The starting design, a 75-residue helical minibinder, had no reliably defined position on its target, an orotate phosphoribosyltransferase from Pseudomonadota. All structures and changes in binding described here came from computation, not experiment.

Target sequence: MKSKNFNNDSKRISAELSSYYIAEATARAILDSKSFLIHTEKPFRLTSGLLAPFYINCRQILSHPQARGIIANGLANIIKPLNTNMVAGGVTAGVPYATMVADRLDLPLVYVRGEPKEHGTGAQIEGGRVVGQQIVLVEDLVTTGKSIINFSKILRDEGAIIDNVVVMFTRPTDDAVSKIENLGIRLSSLCDLKVLLRIALEDGVANKNQLKEVYSFLEDPRGWSLANDK

Starting sequence: SLEKMKERIRKYGREALKRGVSNDEIKKTIKKMAEVFYFAQEKDPKKRKEELKKLREKFKDDPEILKAIDELEKE

A model of the two together, with the target as the first chain:
């Protein structure tokens, strides 16, 4: 009886933990590569001219072999059981990650441009034919989902079967997920902002006051920027 | 404690992912580690030693689990 209760409890614990290890490993890879920085006292100036208490550069991860390797392994681990026969990367930042996944899984790779060139006669897809192929689309980051929706439509218009999109990181927004799911696409991510901020707190990269400022910014970005412009 | 055990399992998951271990193999190892750590919470030292000995034999072909048992025996 005591052994049976321990086995049931250990199964519950193992199921709980198995769902989180990829997200935590991804969050630490992002933080260790300095690809997510939090500065509330001397905020970052965005290209829009607005101030923000954090900055994320998903492309910087590529210059850190250990961090990008962890992320590529996580993406490959999510994609492998899907039994896809081709990987697609969204231009520009999705292509390196799709490449690393395709290499790990020994799969064909294509990439897709978000905007047609002048006289776009199908030049948006490079690397091979996609007609009839079961393709997983890989991206680095999802916020609004507009790029995912656009890339998926371009691939589908050329005859690809797109049932899954896998990304490294999402900011938590239900609207983007709902829009993608309404197209019959399952969106999977390694990590989101909620997990990233929790790990930043646990690892001492951020403190509670900094997290409070980050959440205040997310609630009202322009108001936060005005209040912190010195 | 349960939180200390959870952290050790999460640490294994992160390191295994870094090494390129497949998701299926990581999940299998996490299940084994959860069993080992759960029985290692036995407060009676003699009973705890006996449980760890049983687990060592059960998982004798799994180096990751044997390493976890070794660490628990040092505690």
């Amino acid at each position: 009886m005591k052994s049976k209760n321990f086995n049931n409890d250990s199964k519950r614990i193992s199921a709980e933990l198995s769902s989180y290890y990829i997200a935590e490993a991804t969050a630490r890879a992002i933080l260790d590569s300095k690809s997510f920085l939090i500065h509330t006292e001397k905020p970052f100036r965005l290209t829009s001219g607005l101030l923000a208490p954090f900055y994320i550069n998903c492309r910087q991860i590529l210059s850190h072999p250990q961090a990008r390797g962890i992320i590529a392994n996580g993406l490959a681990n999510i994609i492998k059981p899907l039994n896809t026969n081709m990987v697609a990367g969204g231009v520009t930042a999705g292509v390196p990650y799709a490449t690393m996944v395709a290499d790990r899984l020994d799969l064909p790779l294509v990439y897709v441009r978000g905007e047609p060139k002048e006289h776009g006669t199908g030049a948006q897809i490079e690397g091979g034919r996609v007609v009839g192929q079961q393709i997983v689309l890989v991206e680095d980051l999802v916020t609004t989902g507009k790029s995912i929706i656009n890339f998926s439509k371009i691939l589908r218009d050329e005859g690809a079967i797109i049932d899954n999109v896998v990304v490294m990181f999402t900011r938590p927004t239900d609207d983007a997920v709902s829009k993608i799911e309404n197209l019959g696409i399952r969106l999977s991510s390694l990590c989101d902002l909620k997990v990233l901020l929790r790990i930043a707190l646990e690892d001492g990269v951020a403190n509670k006051n900094q997290l409070k400022e980050v959440y205040s910014f997310l609630e009202d970005p322009r108001g936060w920027s005005l209040a912190n412009d010195k | 404690s349960l939180e200390k055990m959870k952290e050790r399992i999460r640490k294994y998951g992160r390191e295994a992912l870094k090494r390129g271990v497949s998701n299926d193999e990581i999940k299998k190892t996490i299940k084994k580690m959860a069993e080992v750590f759960y029985f290692a919470q036995e407060k009676d030292p003699k009973k705890r030693k006996e449980e760890l000995k049983k687990l060592r034999e059960k998982f004798k072909d799994d180096p990751e689990i044997l390493k976890a048992i070794d660490e628990l025996e040092k505690e």

The first mutant combined E35D and Y38W in binder helix 2, where neither original residue had assignable contacts. Its predicted hold on the target was stronger, and it became the current lead. Asp35 lay against target Phe6 and hydrogen-bonded to Ser10, while Trp38 rested on target Phe6 and Asp9. The short carboxylate and broad indole may together have anchored the helix.

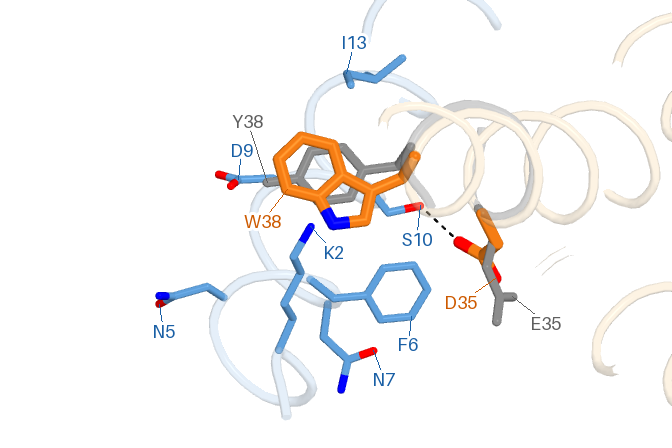
Y38W and E35D, with old side chains in gray, new ones in orange, and target residues including Phe6, Asp9 and Ser10 in blue. Only one of the repeated predictions is pictured each time, with dashes for its possible hydrogen bonds; the text goes by what most predictions agree on, which may be fewer bonds.

The next mutant paired K27Q with the reversion W38Y, replacing a lysine that touched target Ser18 and the tryptophan on Phe6 and Asp9. As a result, predicted affinity decreased. No dependable pose remained, and either substitution could have been responsible.

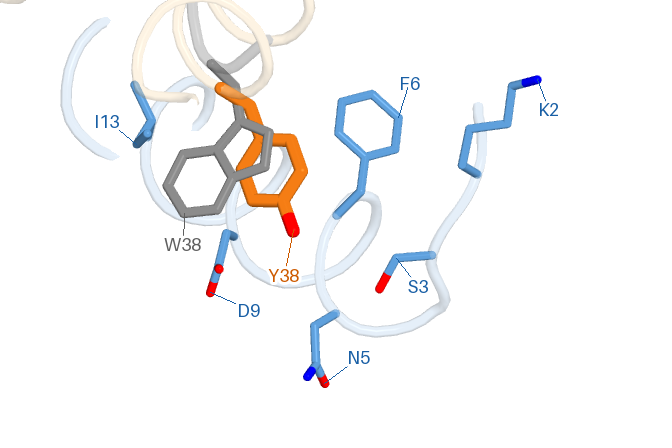
W38Y near target Phe6, Asp9 and Ile13.

K27Q was then made alone, again at the contact with target Ser18. Of the two designs, the current lead was the better predicted binder. The mutant could not be placed reliably even with Trp38 present, suggesting that lysine's length or charge helped in this background.

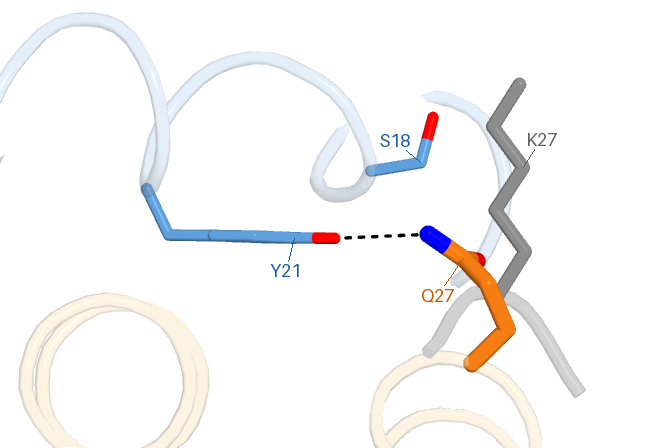
K27Q beside target Ser18 and Tyr21.

In helix 1, G13I added a branched side chain where glycine had only grazed target Tyr21. The substitution was predicted to disfavor complex formation strongly. The pose became uncertain, perhaps because the existing arrangement of helices left little room for isoleucine.

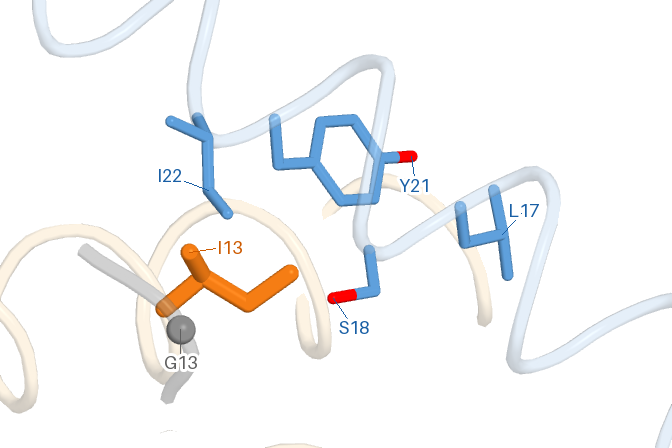
G13I with target Leu17, Ser18, Tyr21 and Ile22.

N23E replaced a helix 2 asparagine that hydrogen-bonded to target Tyr21 and Asn77 and packed against the latter. The mutant was expected to associate far less readily than the current lead. It had no settled pose; glutamate is longer, charged and unable to donate a side-chain hydrogen bond, so it probably could not stand in for the amide.

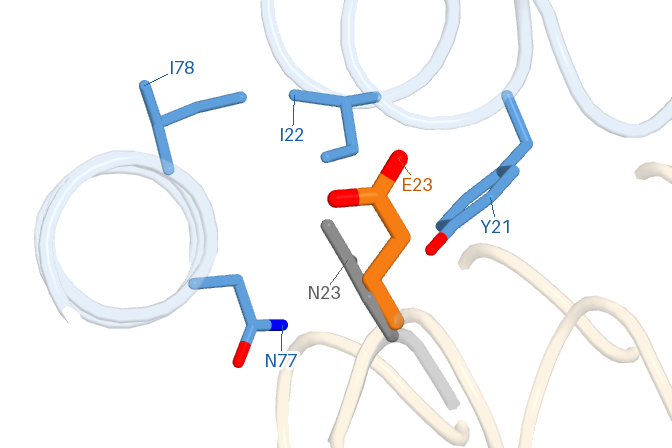
N23E laid onto the current lead's pose, near target Tyr21 and Asn77.

I30N put a polar amide in place of a helix 2 isoleucine lying against target Leu17 and Tyr21. In terms of predicted binding, this was a large step backward. The binder lost its defined placement, plausibly because asparagine was a poor cover for these largely nonpolar side chains.

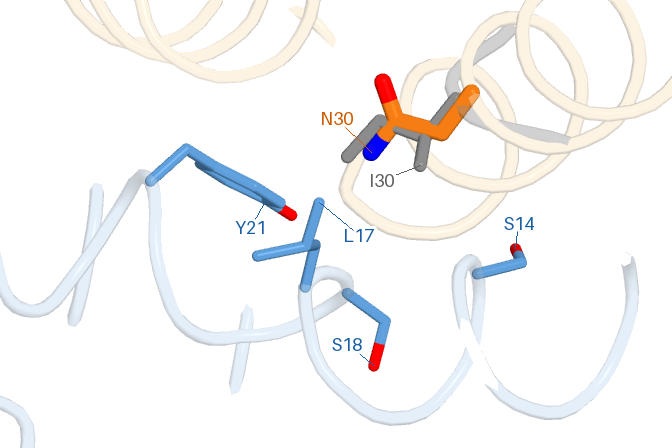
I30N facing target Ser14, Leu17, Ser18 and Tyr21.

N23E and W38Y were next combined, altering both the hydrogen-bonding partner of target Tyr21 and Asn77 and the ring on Phe6 and Asp9. The modelled hold on the target was far weaker. No clear pose emerged, as with N23E alone.

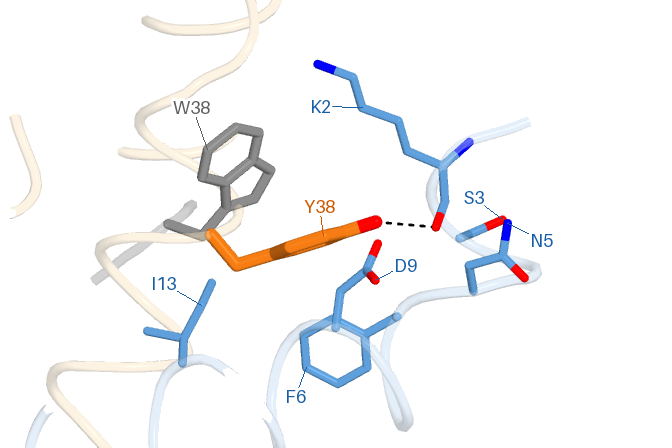
W38Y in the double mutant, with target Phe6, Asp9 and Ile13.

Another mutant brought together L2M, G13I, K27Q and M33F. Binder Leu2 had brushed target Ile13, Gly13 had grazed target Tyr21, Lys27 had touched target Ser18, and Met33 had made no persistent contact. Predicted affinity increased, and all four substitutions were carried forward. In a shifted pose, binder Ile13 packed against target Tyr21 and Ile22, while binder Ile9 moved from target Leu17 to Tyr21, joined there by binder Arg10. Binder Lys6 lost its salt bridge to target Glu16. Gln27 only skimmed target Ser14 and Ser18, and neither Met2 nor Phe33 engaged the target steadily. Two individually unfavorable substitutions were thus accommodated, possibly because the shift made room for isoleucine, although no single substitution could be credited.

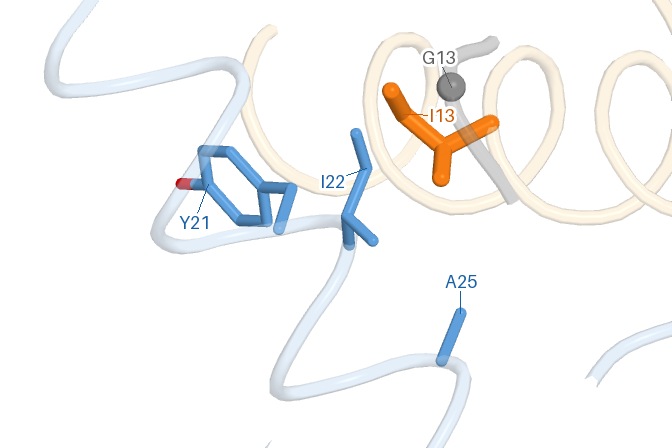
G13I in the quadruple mutant, with target Tyr21, Ile22 and Ala25.

W38Y was now made alone in the current lead, where the tryptophan rested on target Phe6. Of the two, the current lead was computed to bind better. Tyr38 reached target Phe6, Asp9 and Ile13, but the pose moved: binder Ile9 and Arg10 left target Tyr21 for Leu17 and Tyr20, respectively, and binder Ile13 came off target Ile22. The larger indole may therefore have supported an orientation that suited helix 1.

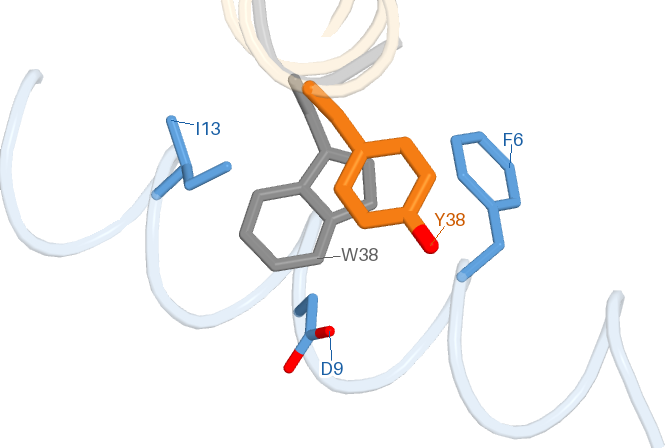
W38Y near target Phe6, Asp9 and Ile13, with the old binder laid onto the new pose.

K6V replaced a helix 1 lysine that made only glancing contact with target Tyr21. In the model, it strongly disfavored complex formation. Val6 met target Tyr20 in an altered pose, binder Ile9 and Arg10 lost their packing on target Tyr21, and Arg10 lay against target Arg198, near its positive charge instead of that of Arg28. The loss of packing around Tyr21 probably outweighed the new valine contact.

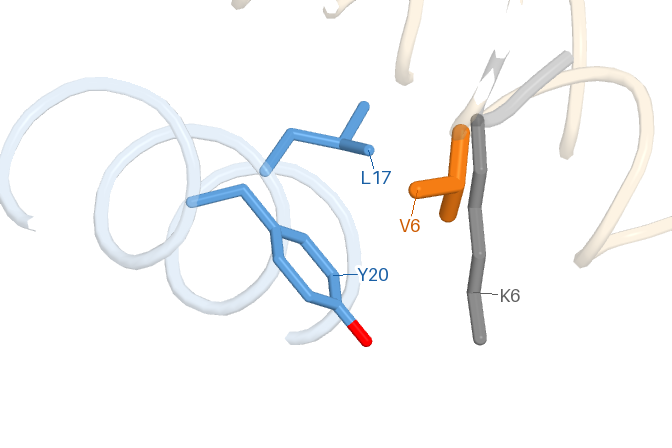
K6V near target Leu17 and Tyr20, with the old binder laid onto the new pose.

R14K, L17I, K18L and A34L were introduced together. Binder Arg14 had hydrogen-bonded to target Gln66, and binder Leu17 and Lys18 had packed against target Ile70, with backbone hydrogen bonds to Asn73; Ala34 had no stable target partner. This mutant was predicted to associate much less readily. It lacked a reliable pose, perhaps through disruption of the helix 1 contacts or crowding by the larger residue at position 34.

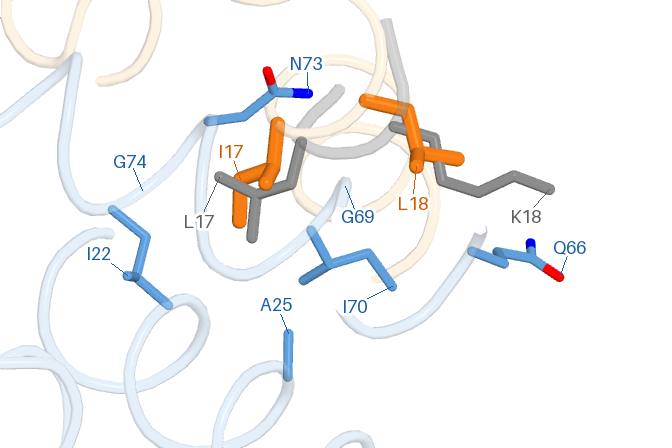
L17I and K18L near target Gln66, Ile70 and Asn73.

The following mutant carried I9V, R10E, L17D and E42L. Binder Ile9 and Arg10 had lain against target Tyr21, with the arginine also forming a salt bridge to Glu24 while close to Arg28. Binder Leu17 had contacted target Ile70 and Asn73, whereas Glu42, in a binder loop, made no lasting contact. For predicted binding, the combination was a major setback. No pose could be assigned; a carboxylate facing target Glu24 and another against nonpolar Ile70 were plausible, but unseparated, causes.

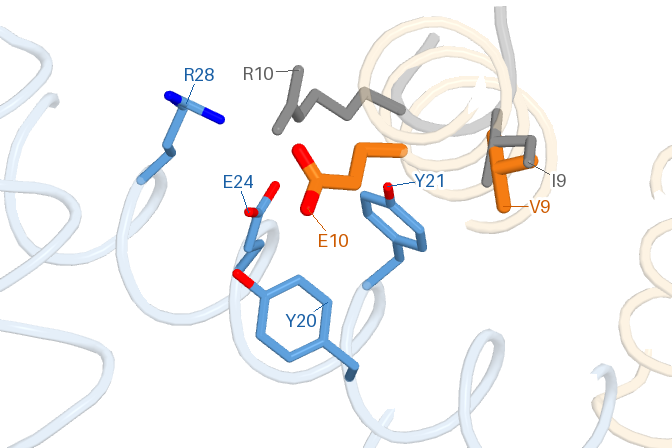
R10E and I9V laid onto the current lead's pose, with target Tyr20, Tyr21, Glu24 and Arg28.

I9L changed only the branching of a helix 1 side chain that touched target Tyr21. The predicted hold on the target was stronger, and this mutant became the current lead. Leu9 spanned target Leu17 and Tyr21, and binder Arg14 gained packing against target Ala25 and Arg28, despite the latter's like charge. Binder Ile30 left target Leu17, and backbone hydrogen bonds from binder Lys18 and Val21 to target Asn73 and Asn77 were lost. Leucine, branching farther from the backbone, apparently fitted the nonpolar patch well enough to compensate.

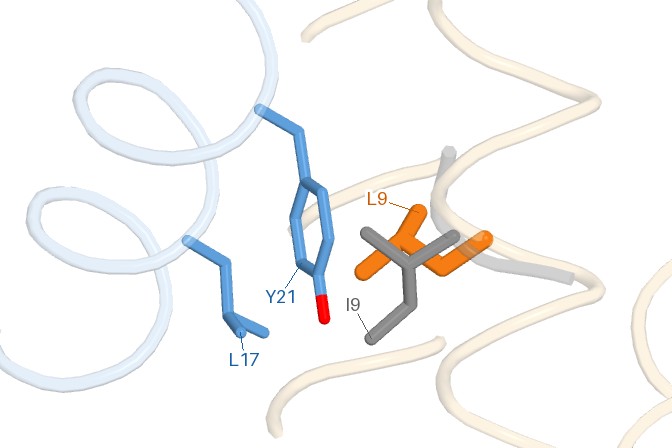
I9L beside target Leu17 and Tyr21.

L9R, I26V, K31D and D35S were then combined. Besides the leucine on target Leu17 and Tyr21, they replaced binder Ile26, which brushed target Asn77, and binder Lys31 and Asp35, which both hydrogen-bonded to target Ser10, the aspartate also touching Phe6. Computed affinity fell sharply. The pose was no longer defined, possibly because a charge entered the nonpolar patch while both partners of Ser10 were shortened.

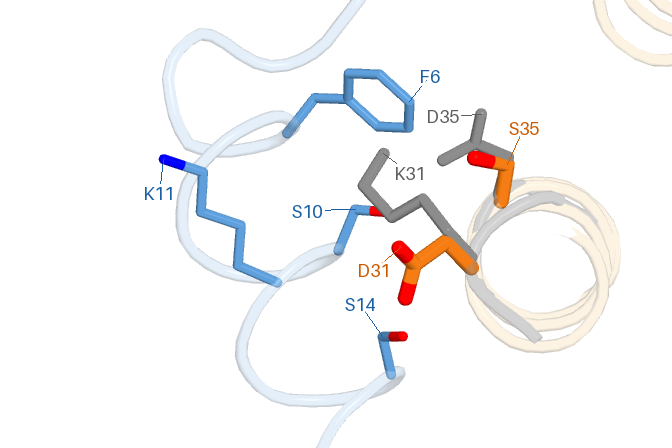
K31D and D35S laid onto the current lead's pose, with target Phe6, Ser10, Lys11 and Ser14.

F37I and E51F replaced a helix 2 phenylalanine resting on target Leu17 and a helix 3 glutamate that scarcely reached target Met1. Of the two designs, the current lead was by far the better predicted binder. Ile37 contacted target Ile13 instead, and Phe51 found no steady partner. As the pose shifted, binder Ile30 regained target Leu17, but binder Ile13 and Arg14 lost target Ile22 and Ala25, respectively. Removing the ring may have unseated the helices, although a contribution from E51F could not be excluded.

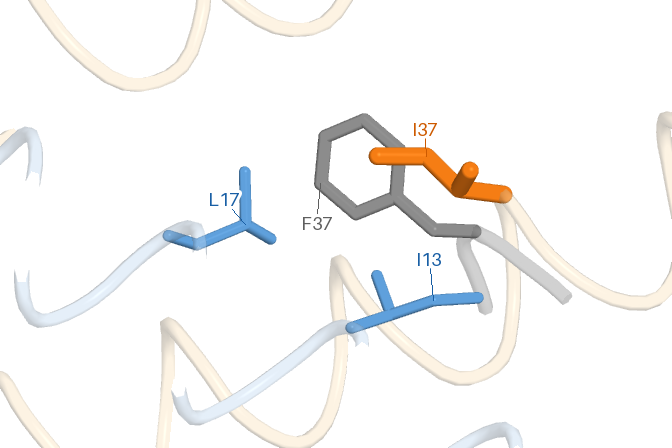
F37I with target Ile13 and Leu17.

The best design overall was therefore the I9L mutant, which differed from the start by L2M, I9L, G13I, K27Q, M33F, E35D and Y38W. It had a confidently modelled interface and was predicted to bind far better than the starting design.

Final sequence: SMEKMKERLRKYIREALKRGVSNDEIQKTIKKFADVFWFAQEKDPKKRKEELKKLREKFKDDPEILKAIDELEKE

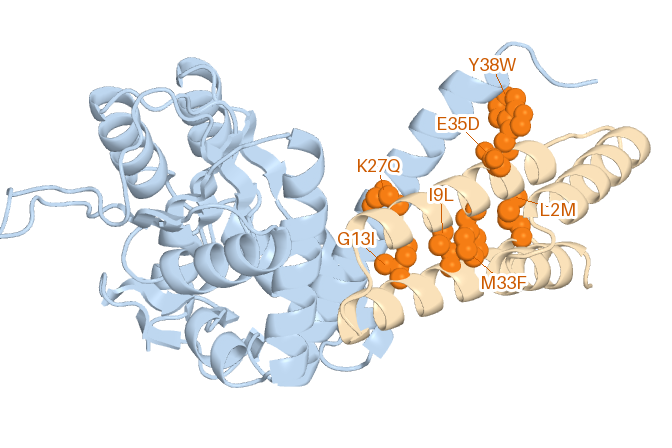
The final complex, with the target in pale blue, the binder in pale orange, and side chains that differ from the start as orange spheres.

Taken together, the predictions favored nonpolar coverage of the target's helical surface from Phe6 to Ile22. Binder helix 1 supplied aliphatic side chains: Leu9 on target Leu17 and Tyr21, Ile13 on target Tyr21 and Ile22, and Leu17 on target Ile22 and Ile70. Helix 2 supplied nonpolar Ile30 against target Ser14 and Ser18, an aromatic ring at position 37 on target Leu17, and tryptophan in preference to tyrosine at position 38 on target Phe6. Around this core, binder Arg10 and Arg14 formed salt bridges to target Glu24 and Asp32, the amides of binder Asn23 and Gln27 hydrogen-bonded to target Asn77, and binder Lys31 and Asp35 did so to target Ser10.

The predictions disfavored valine at binder position 6, glutamate at 23 and asparagine at 30, as well as combinations that put charges on the nonpolar contacts or removed the ring at 37. Isoleucine at 13 and glutamine at 27 were favored only as part of a group with L2M and M33F, so the value of a side chain appeared to depend on the pose that the rest of the binder allowed.